Q: The target is the ribonuclease VapC from Cyanobacteriota: MYLLDTNVCIALMKGDRRAALQFNRVFPQCYTTSIVVAELYKGVFGSQQIQRNLQALEELTTYLTVESFDLTAAEEFGRIQAELKQLGRPTGEIDALIAAVARSRSAILVTNNTRHFENIAHLQLEDWLKL

The starting nanobody is: DVQLVESGGGLVQPGGSLRLSCAASGFTLSTFAMSWFRQAPGKEREFIGAIGIGSGPTYYAVSEKGRFTISRDNSKNTLYLQMNSLRPEDTAVYYCAAVGRPPYSSGSGPDVYWGQGTLVTVSS

Backbone model:
Amino acid sequence: MYLLDTNVCIALMKGDRRAALQFNRVFPQCYTTSIVVAELYKGVFGSQQIQRNLQALEELTTYLTVESFDLTAAEEFGRIQAELKQLGRPTGEIDALIAAVARSRSAILVTNNTRHFENIAHLQLEDWLKL
Amino acid sequence: DVQLVESGGGLVQPGGSLRLSCAASGFTLSTFAMSWFRQAPGKEREFIGAIGIGSGPTYYAVSEKGRFTISRDNSKNTLYLQMNSLRPEDTAVYYCAAVGRPPYSSGSGPDVYWGQGTLVTVSS
């Protein structure tokens, strides 16, 4: 199972061919989380082309399952933040929430910003924009 | 029980047409993202296209050729693949797939449901 982060979803919405190729190959195993969709809506309503970008986001969510942030992910978020504190390597709250969803489901987190997640143990990462 | 049953495959001559059906049971088809794949002997599974939930649009990996069309009949809970101008290279087992969402999948996060496939043979 592949959990797509915010930047990968943006690449798909913009028609990035590298992201689309990988998405087509593994399409049925792809999903995202409500945390990512919240960031996407933030971008949409802060943009110069709200109606166009809203339509693109709504089209994406017709193909991409959106998983809720649940109690299992909430516990995992607490574990991740404690682990990072012990390492002295904090990460952004939003990135930690996304990582918690991925790790709680044993999903591969798909991101082009692997440095944001590299200090989180037991998290598989893929970068679809390196193809 | 969520089930997908493909039908409509068979032997067809080059240049012919077939319409494949994917009958869904145990769920409302329009609440799932639906897709078609095919697998030729000895090849990896190839994405053909998808249709999004609700009134979502269709999307095709091979749409530039214009030979295949995905549609949905919600009254029959059935997904279709219309294939025109068939070529020997289109010979494959054709599968439909549905992406399930919680709570629609029994106790396990988002699931992929596959049909058993229907064989299409294009030969003279």
């Amino acid at each position: 199972m592949y959990l797509l982060d915010t930047n990968v979803c943006i690449a798909l919405m913009k028609g990035d061919r590298r992201a689309a190729l990988q998405f087509n190959r593994v399409f049925p195993q792809c999903y995202t989380t409500s945390i990512v969709v919240a960031e996407l809506y933030k971008g949409v309503f802060g943009s110069q082309q709200i109606q166009r970008n809203l339509q693109a986001l709504e089209e994406l969510t017709t193909y991409l399952t959106v998983e809720s942030f649940d109690l299992t992910a909430a516990e995992e978020f607490g574990r991740i933040q404690a682990e990072l504190k012990q390492l002295g390597r904090p990460t952004g709250e939003i990135d930690a929430l996304i990582a918690a969803v991925a790790r709680s489901r044993s999903a591969i987190l798909v991101t082009n910003n692997t440095r944001h997640f590299e200090n989180i143990a037991h998290l598989q990462l893929e970068d679809w924009l390196k193809l | 029980d969520v089930q997908l049953v493909e039908s409509g495959g068979g032997l067809v001559q080059p240049g012919g047409s077939l319409r494949l059906s994917c009958a869904a049971s145990g769920f409302t088809l329009s609440t799932f993202a639906m897709s078609w794949f095919r697998q030729a002997p000895g090849k990896e599974r190839e994405f053909i296209g998808a249709i999004g939930i609700g009134s979502g649009p269709t999307y095709y990996a091979v749409s530039e050729k214009g030979r295949f069309t995905i549609s949905r009949d919600n009254s029959k809970n059935t997904l279709y693949l219309q294939m025109n101008s068939l070529r020997p290279e289109d010979t494959a087992v054709y599968y439909c797939a549905a992406v399930g969402r919680p709570p629609y999948s029994s106790g396990s996060g988002p699931d992929v449901y596959w049909g058993q496939g229907t064989l299409v043979t294009v030969s003279s």

A: Every structure and binding outcome here is a computed prediction; none is measured.

Q: Numbering each chain sequentially, the binder's Gly52 in CDR2 just grazes the target's Thr62 and Tyr63. Does p.Gly52Val weaken or strengthen binding?

A: It greatly weakens predicted binding, so the starting design remains the current lead. No reliable bound arrangement emerges. Glycine has no side chain, and a branched valine probably cannot fit so close to the target helix.

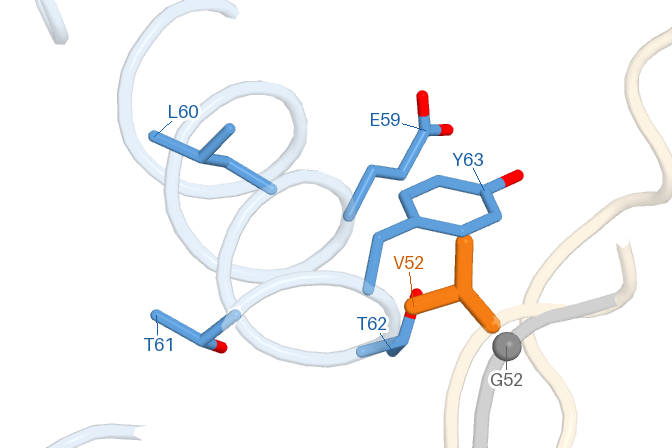
The p.Gly52Val site, with the old residue gray, the new one orange and target residues, including Thr62 and Tyr63, blue. Throughout, dashed lines are the polar contacts of just the one model drawn; a bond that most other predictions lack is treated as absent in the text.

Q: Val99 in CDR3 rests against the target's Pro28. Does p.Val99Asp improve affinity?

A: No, predicted affinity drops sharply, and the current lead stays. The mutant has no convincing placement on the target. Burying a carboxylate against proline's nonpolar ring would likely strip it of water without supplying a polar partner.

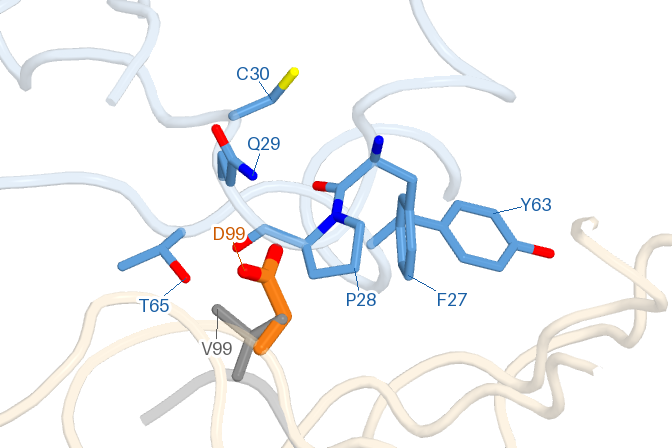
The p.Val99Asp site, with target residues Phe27, Pro28 and Gln29.

Q: Next to Gly52, the binder's Ile53 touches the target's Thr62, and their backbones share a hydrogen bond. Should p.Gly52Ile with p.Ile53Leu be avoided?

A: Yes, modelled binding drops steeply, and neither is kept. The complex is too uncertain to read contacts from. Crowding at position 52 would match the valine result, though the leucine's effect cannot be separated.

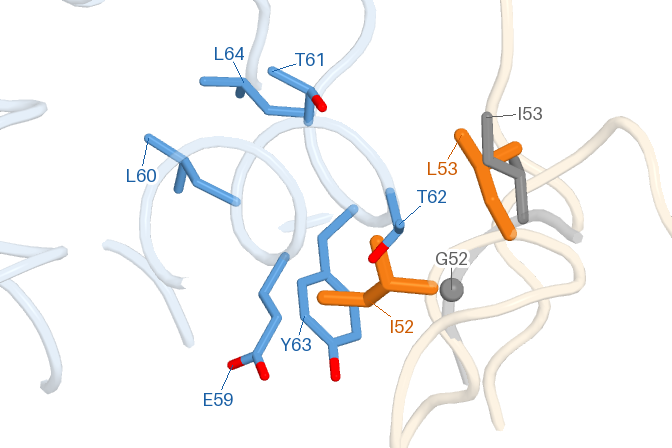
The p.Gly52Ile and p.Ile53Leu sites, with target residues Glu59 through Leu64.

Q: Does p.Gly52Tyr, putting an aromatic ring where glycine skims the target's Thr62 and Tyr63, make this a better binder?

A: No, a far worse one by prediction, with no dependable pose, so glycine stays. Tyrosine can stack on other rings, but there is apparently no room for it here.

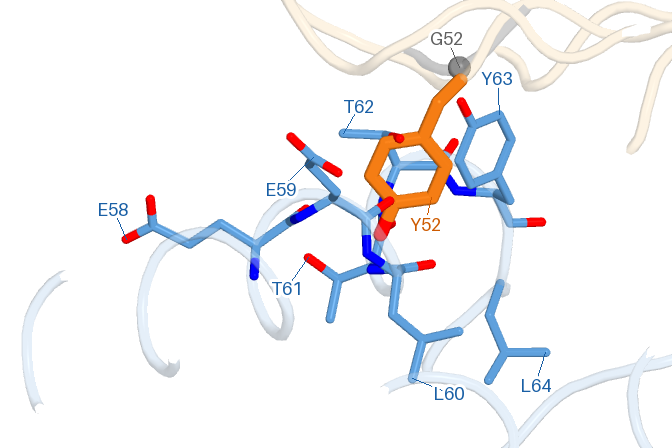
The p.Gly52Tyr site, with target residues Glu58 through Leu64.

Q: In CDR3, Val99 and Val112 both touch the target's Pro28, while Arg101 lies against the target's Thr65 and Val66 and hydrogen-bonds to the latter's backbone. Are p.Val99Arg, p.Arg101Met and p.Val112Trp together a favourable change?

A: No, they are predicted to be highly unfavourable and are discarded. No trustworthy complex results. Two bulky side chains may crowd the target's Pro28, and methionine cannot donate arginine's hydrogen bonds, but this mutant does not apportion blame.

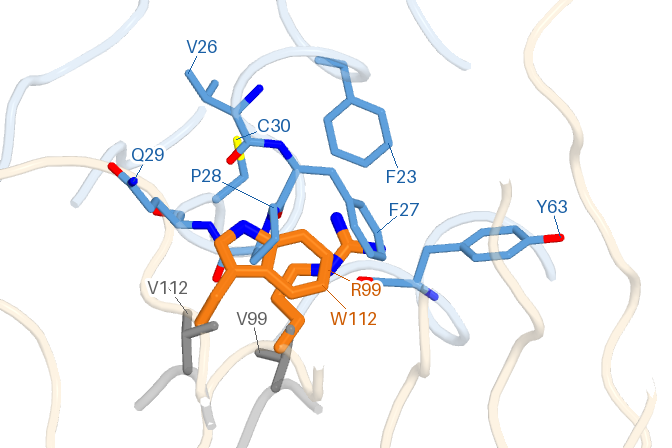
The p.Val99Arg and p.Val112Trp sites, with target residues Phe27, Pro28 and Tyr63.

Q: Does p.Val112Trp alone, replacing one of those valines on the target's Pro28, weaken or strengthen binding?

A: It weakens computed binding severely, leaving the current lead unchanged. The binder's placement is again uncertain, plausibly because the indole is too large. This substitution could account for the previous result, although that does not clear the other two.

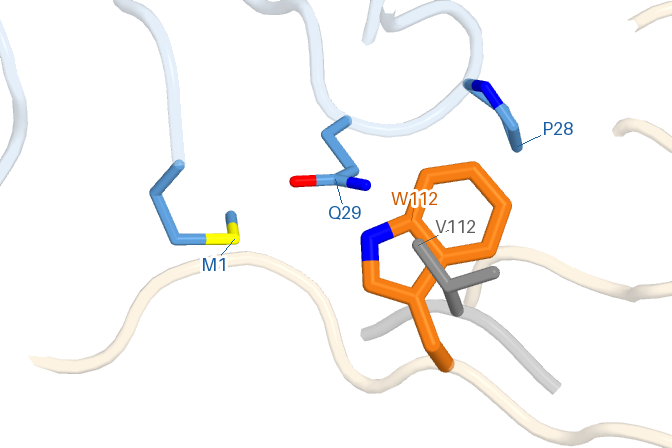
The p.Val112Trp site, with target residues Met1, Pro28 and Gln29.

Q: Pro57 in CDR2 sits against the target's Glu59 and Tyr63, and its backbone hydrogen-bonds to that tyrosine. Should p.Pro57Lys be avoided?

A: No, it boosts predicted binding, and this mutant becomes the current lead. Lysine keeps the backbone hydrogen bond but loses proline's packing. A positive charge near the target's Glu59 might help, yet no salt bridge appears, so the contacts do not explain the gain.

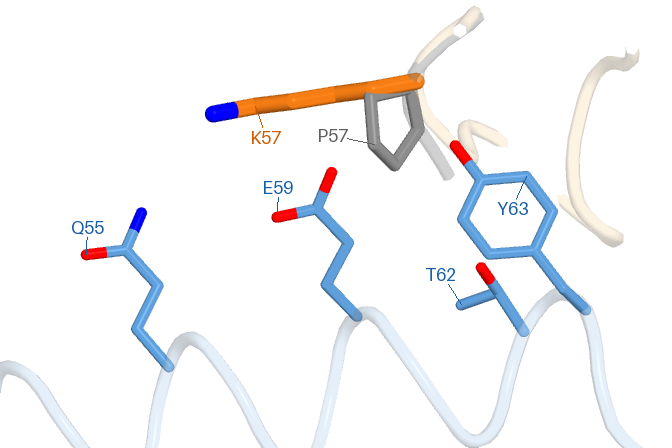
The p.Pro57Lys site, with target residues Gln55, Glu59, Thr62 and Tyr63.

Q: Gly107 in CDR3 has no consistent contact with the target, while the binder's Gly52 brushes the target's Thr62 and Tyr63. Does p.Gly52Leu with p.Gly107Lys make a better binder?

A: No, a much worse one is expected, and both are dropped. No clear binding mode emerges. The lysine's part is unknown, but another side chain at position 52 makes crowding the likelier cause.

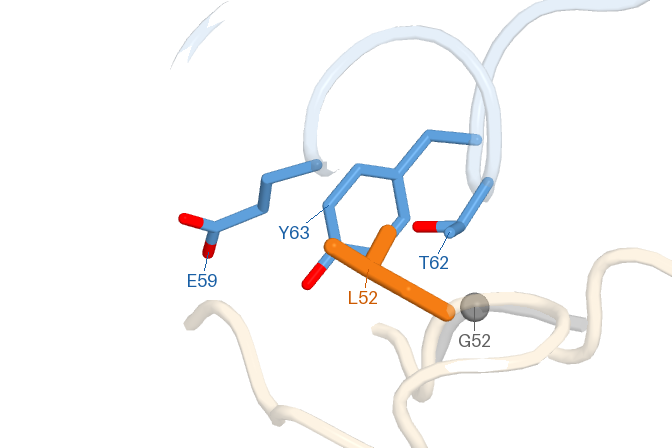
The p.Gly52Leu site, with target residues Glu59, Thr62 and Tyr63.

Q: Ala33 in CDR1 only just reaches the target's Phe27, Thr62 and Tyr63. Is p.Ala33Val a favourable change?

A: Yes, it is predicted to be favourable, and it joins Lys57 in the current lead. Valine settles against the target's Tyr63, perhaps filling a small nonpolar gap. Elsewhere, the binder's Phe37, Ala61 and Val62 gain contact with the target's Phe27, Asn24 and Arg17, respectively. The binder's Ser35 and Trp114 lose the target's Phe27 and Pro28, so the effect extends beyond one site.

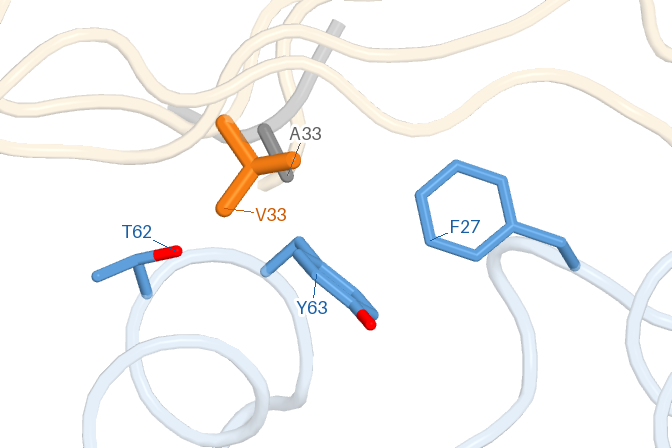
The p.Ala33Val site, with target residues Phe27, Thr62 and Tyr63.

Q: The binder's Val33 now touches the target's Tyr63, and its Val99 the target's Phe27 and Pro28. Ser108 in CDR3 grazes the target's Met1 and Glu67. Do p.Val33Asn, p.Val99Arg and p.Ser108Asn together weaken or strengthen binding?

A: They greatly weaken modelled binding, and none is carried forward. The mutant lacks a credible pose. Placing polar or charged groups on a hydrophobic patch is a likely cause, though no single substitution is isolated.

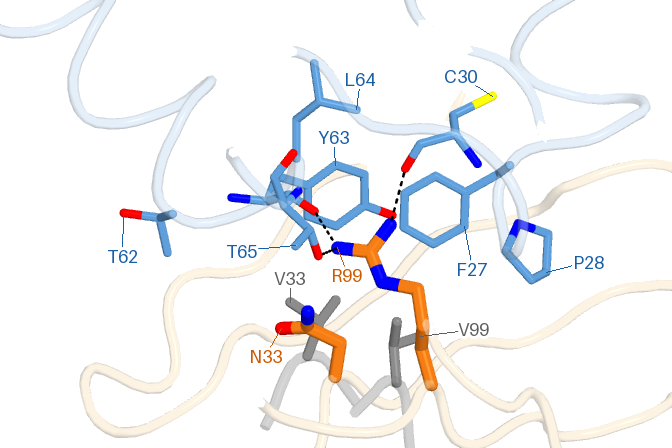
The p.Val33Asn and p.Val99Arg sites, with target residues Phe27, Pro28 and Tyr63.

Q: Does p.Val33Phe, enlarging the hydrophobic group against the target's Tyr63, improve affinity?

A: No, computed affinity falls a long way, so the current lead keeps valine. No reliable complex is predicted. A space that accepts alanine or valine is probably too tight for a phenyl ring.

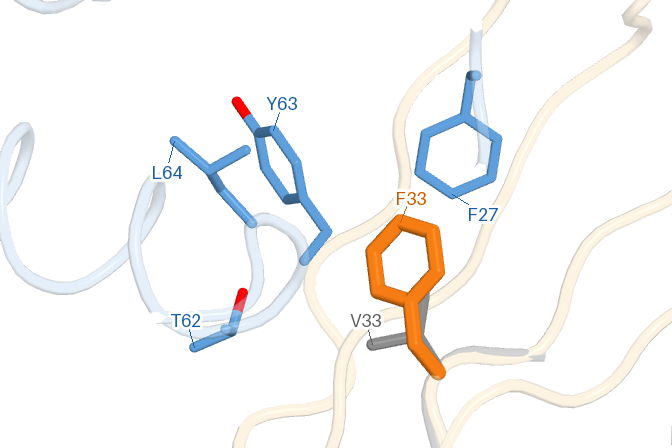
The p.Val33Phe site, with target residues Phe27, Thr62, Tyr63 and Leu64.

Q: The binder's Val33 meets the target's Tyr63, its Ile53 holds the target's Thr62, and its Ser108 hardly reaches the target's Met1 and Glu67. Should the combination of p.Val33Ala, p.Ile53Lys and p.Ser108Pro be avoided?

A: No, it boosts predicted binding, and all three enter the current lead. The binder shifts on the target. Its Ala33 contacts the target's Phe27 and Tyr63, and its Lys53 preserves both the packing and the backbone hydrogen bond with the target's Thr62. The new Pro108 lies against the target's Arg105 and hydrogen-bonds to it through the proline's backbone.

The binder's Arg101 also gains a salt bridge with the target's Glu67, and its Ser35 and Ala97 pick up the target's Phe27 and Pro28. Its Phe37, Ala61 and Val62 let go of the target's Phe27, Asn24 and Ala20. Proline may stiffen CDR3 in a useful shape, but the credit belongs to the set.

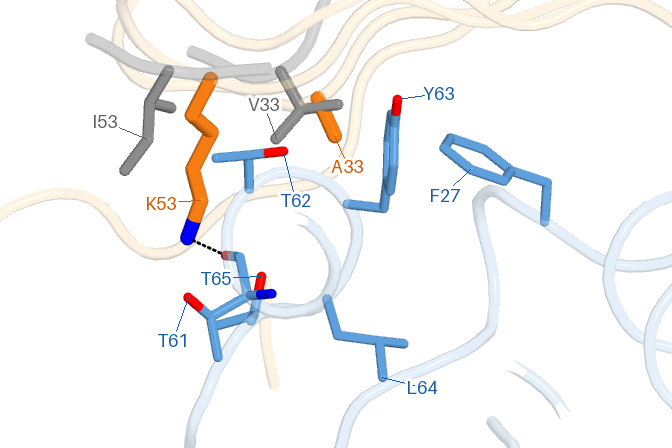
The p.Val33Ala and p.Ile53Lys sites, with target residues Phe27, Thr62 and Tyr63.

Q: Met34 in CDR1 scarcely meets the target's Phe27, and the binder's Lys57 now only skims the target's Glu59 and Tyr63. Does p.Met34Ser with p.Lys57Pro make a better binder?

A: Yes, it is predicted to, and this becomes the current lead. Serine stays marginal to the interface, while proline nestles against the target's Glu59, Thr62 and Tyr63, with a backbone hydrogen bond to the last. That tyrosine also gains packing from the binder's Ala50 and a hydrogen bond with the backbone of the binder's Thr58. Lysine beat proline earlier, so proline may suit the shifted pose better, or serine may help indirectly.

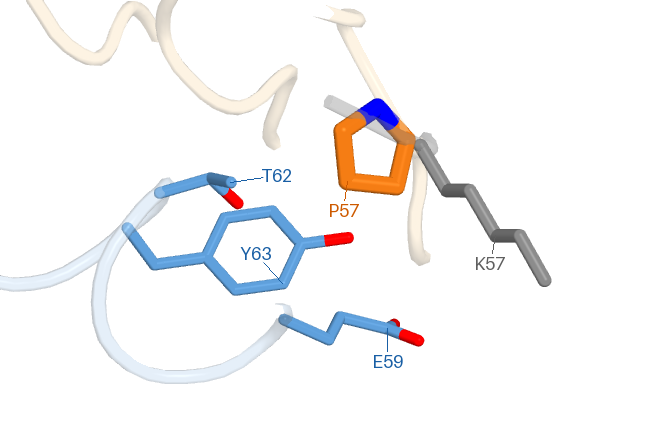
The p.Lys57Pro site, with target residues Glu59, Thr62 and Tyr63.

Q: The binder's Gly52 still brushes the target's Thr62 and Tyr63. In CDR3, Asp111 has no regular target partner, and Val112 touches the target's Met1 and Pro28. Are p.Gly52Ser, p.Asp111Val and p.Val112Phe favourable together?

A: No, the prediction is strongly unfavourable, with no settled pose, and the current lead stands. Phenylalanine may crowd position 112 as tryptophan seemed to, and even serine may be too much at 52. Neither effect can be separated from losing the aspartate.

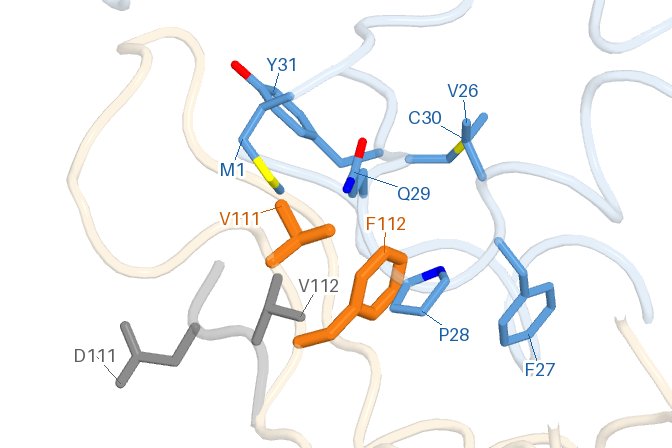
The p.Asp111Val and p.Val112Phe sites, with target residues Met1, Pro28 and Tyr31.

Q: In CDR2, Ile51 grazes the target's Tyr63, while Tyr59 contacts the target's Phe23, Asn24 and Tyr63 and hydrogen-bonds to that asparagine. Pro110 in CDR3 rests on the target's Met1, Tyr31, Thr65 and Glu67. Do p.Ile51Leu, p.Tyr59Ala and p.Pro110Asn weaken or strengthen binding?

A: They weaken predicted binding greatly and are not kept. Leucine remains peripheral, and alanine retains only the target's Tyr63. Asparagine touches the target's Met1 and hydrogen-bonds to its Thr65 and the backbones of its Pro28 and Cys30.

The binder's Val62 and Val99 gain the target's Leu21 and Phe27, but its Ala33, Pro57 and Thr58 lose their respective links to the target's Phe27, Thr62 and Tyr63. The new hydrogen bonds apparently cannot repay the lost ring packing, though each substitution's share is unknown.

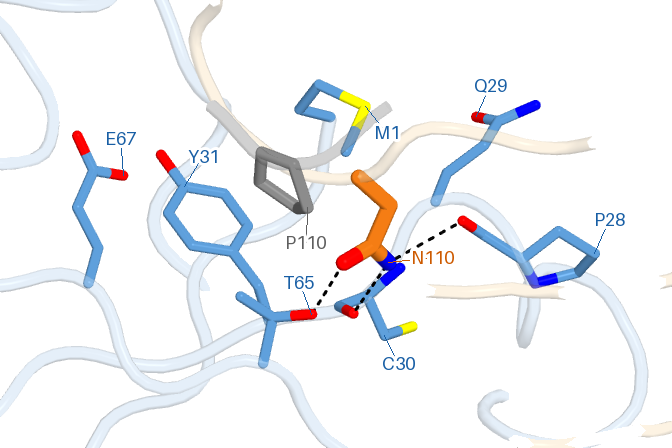
The p.Pro110Asn site, with target residues Met1, Pro28, Cys30 and Thr65.

Q: Which design is best overall?

A: The current lead, which differs from the start by p.Met34Ser, p.Ile53Lys and p.Ser108Pro, is predicted to bind far better, with a confidently modelled interface. Its sequence is: DVQLVESGGGLVQPGGSLRLSCAASGFTLSTFASSWFRQAPGKEREFIGAIGKGSGPTYYAVSEKGRFTISRDNSKNTLYLQMNSLRPEDTAVYYCAAVGRPPYSSGPGPDVYWGQGTLVTVSS

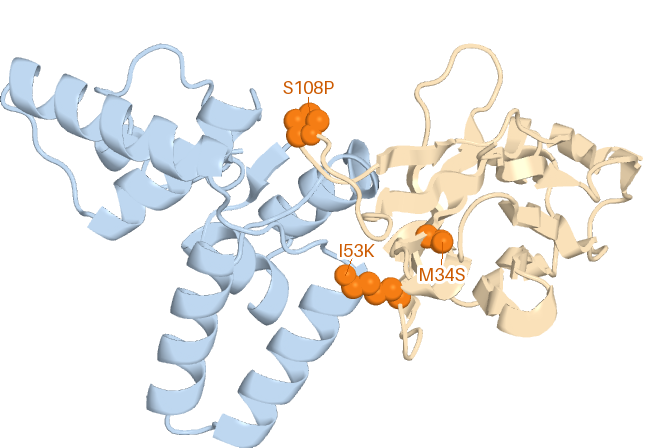
The whole final complex, with the target pale blue, the binder pale orange and side chains that differ from the start as orange spheres.

Q: What does this target want from a binder?

A: The predictions favour close, mostly nonpolar packing around the target's Phe27, Pro28 and Tyr63. On the binder, that means alanine or valine at 33, compact Ala50, Val99 and Val112, and the framework rings of Phe37, Phe47 and Trp114.

In CDR2, they favour glycine at 52, a backbone hydrogen bond from 53 to the target's Thr62, and Tyr59 reaching the target's Asn24. Position 57 takes proline or lysine, depending on context. In CDR3, the best design sets Arg101 against the target's Glu67, Pro108 against its Arg105, and Pro110 against its Met1, Tyr31 and Thr65.

The predictions argue against enlarging binder position 52, putting large aromatics at 33 or 112, placing charge at 99, or giving up the rings at 59 and 110 together.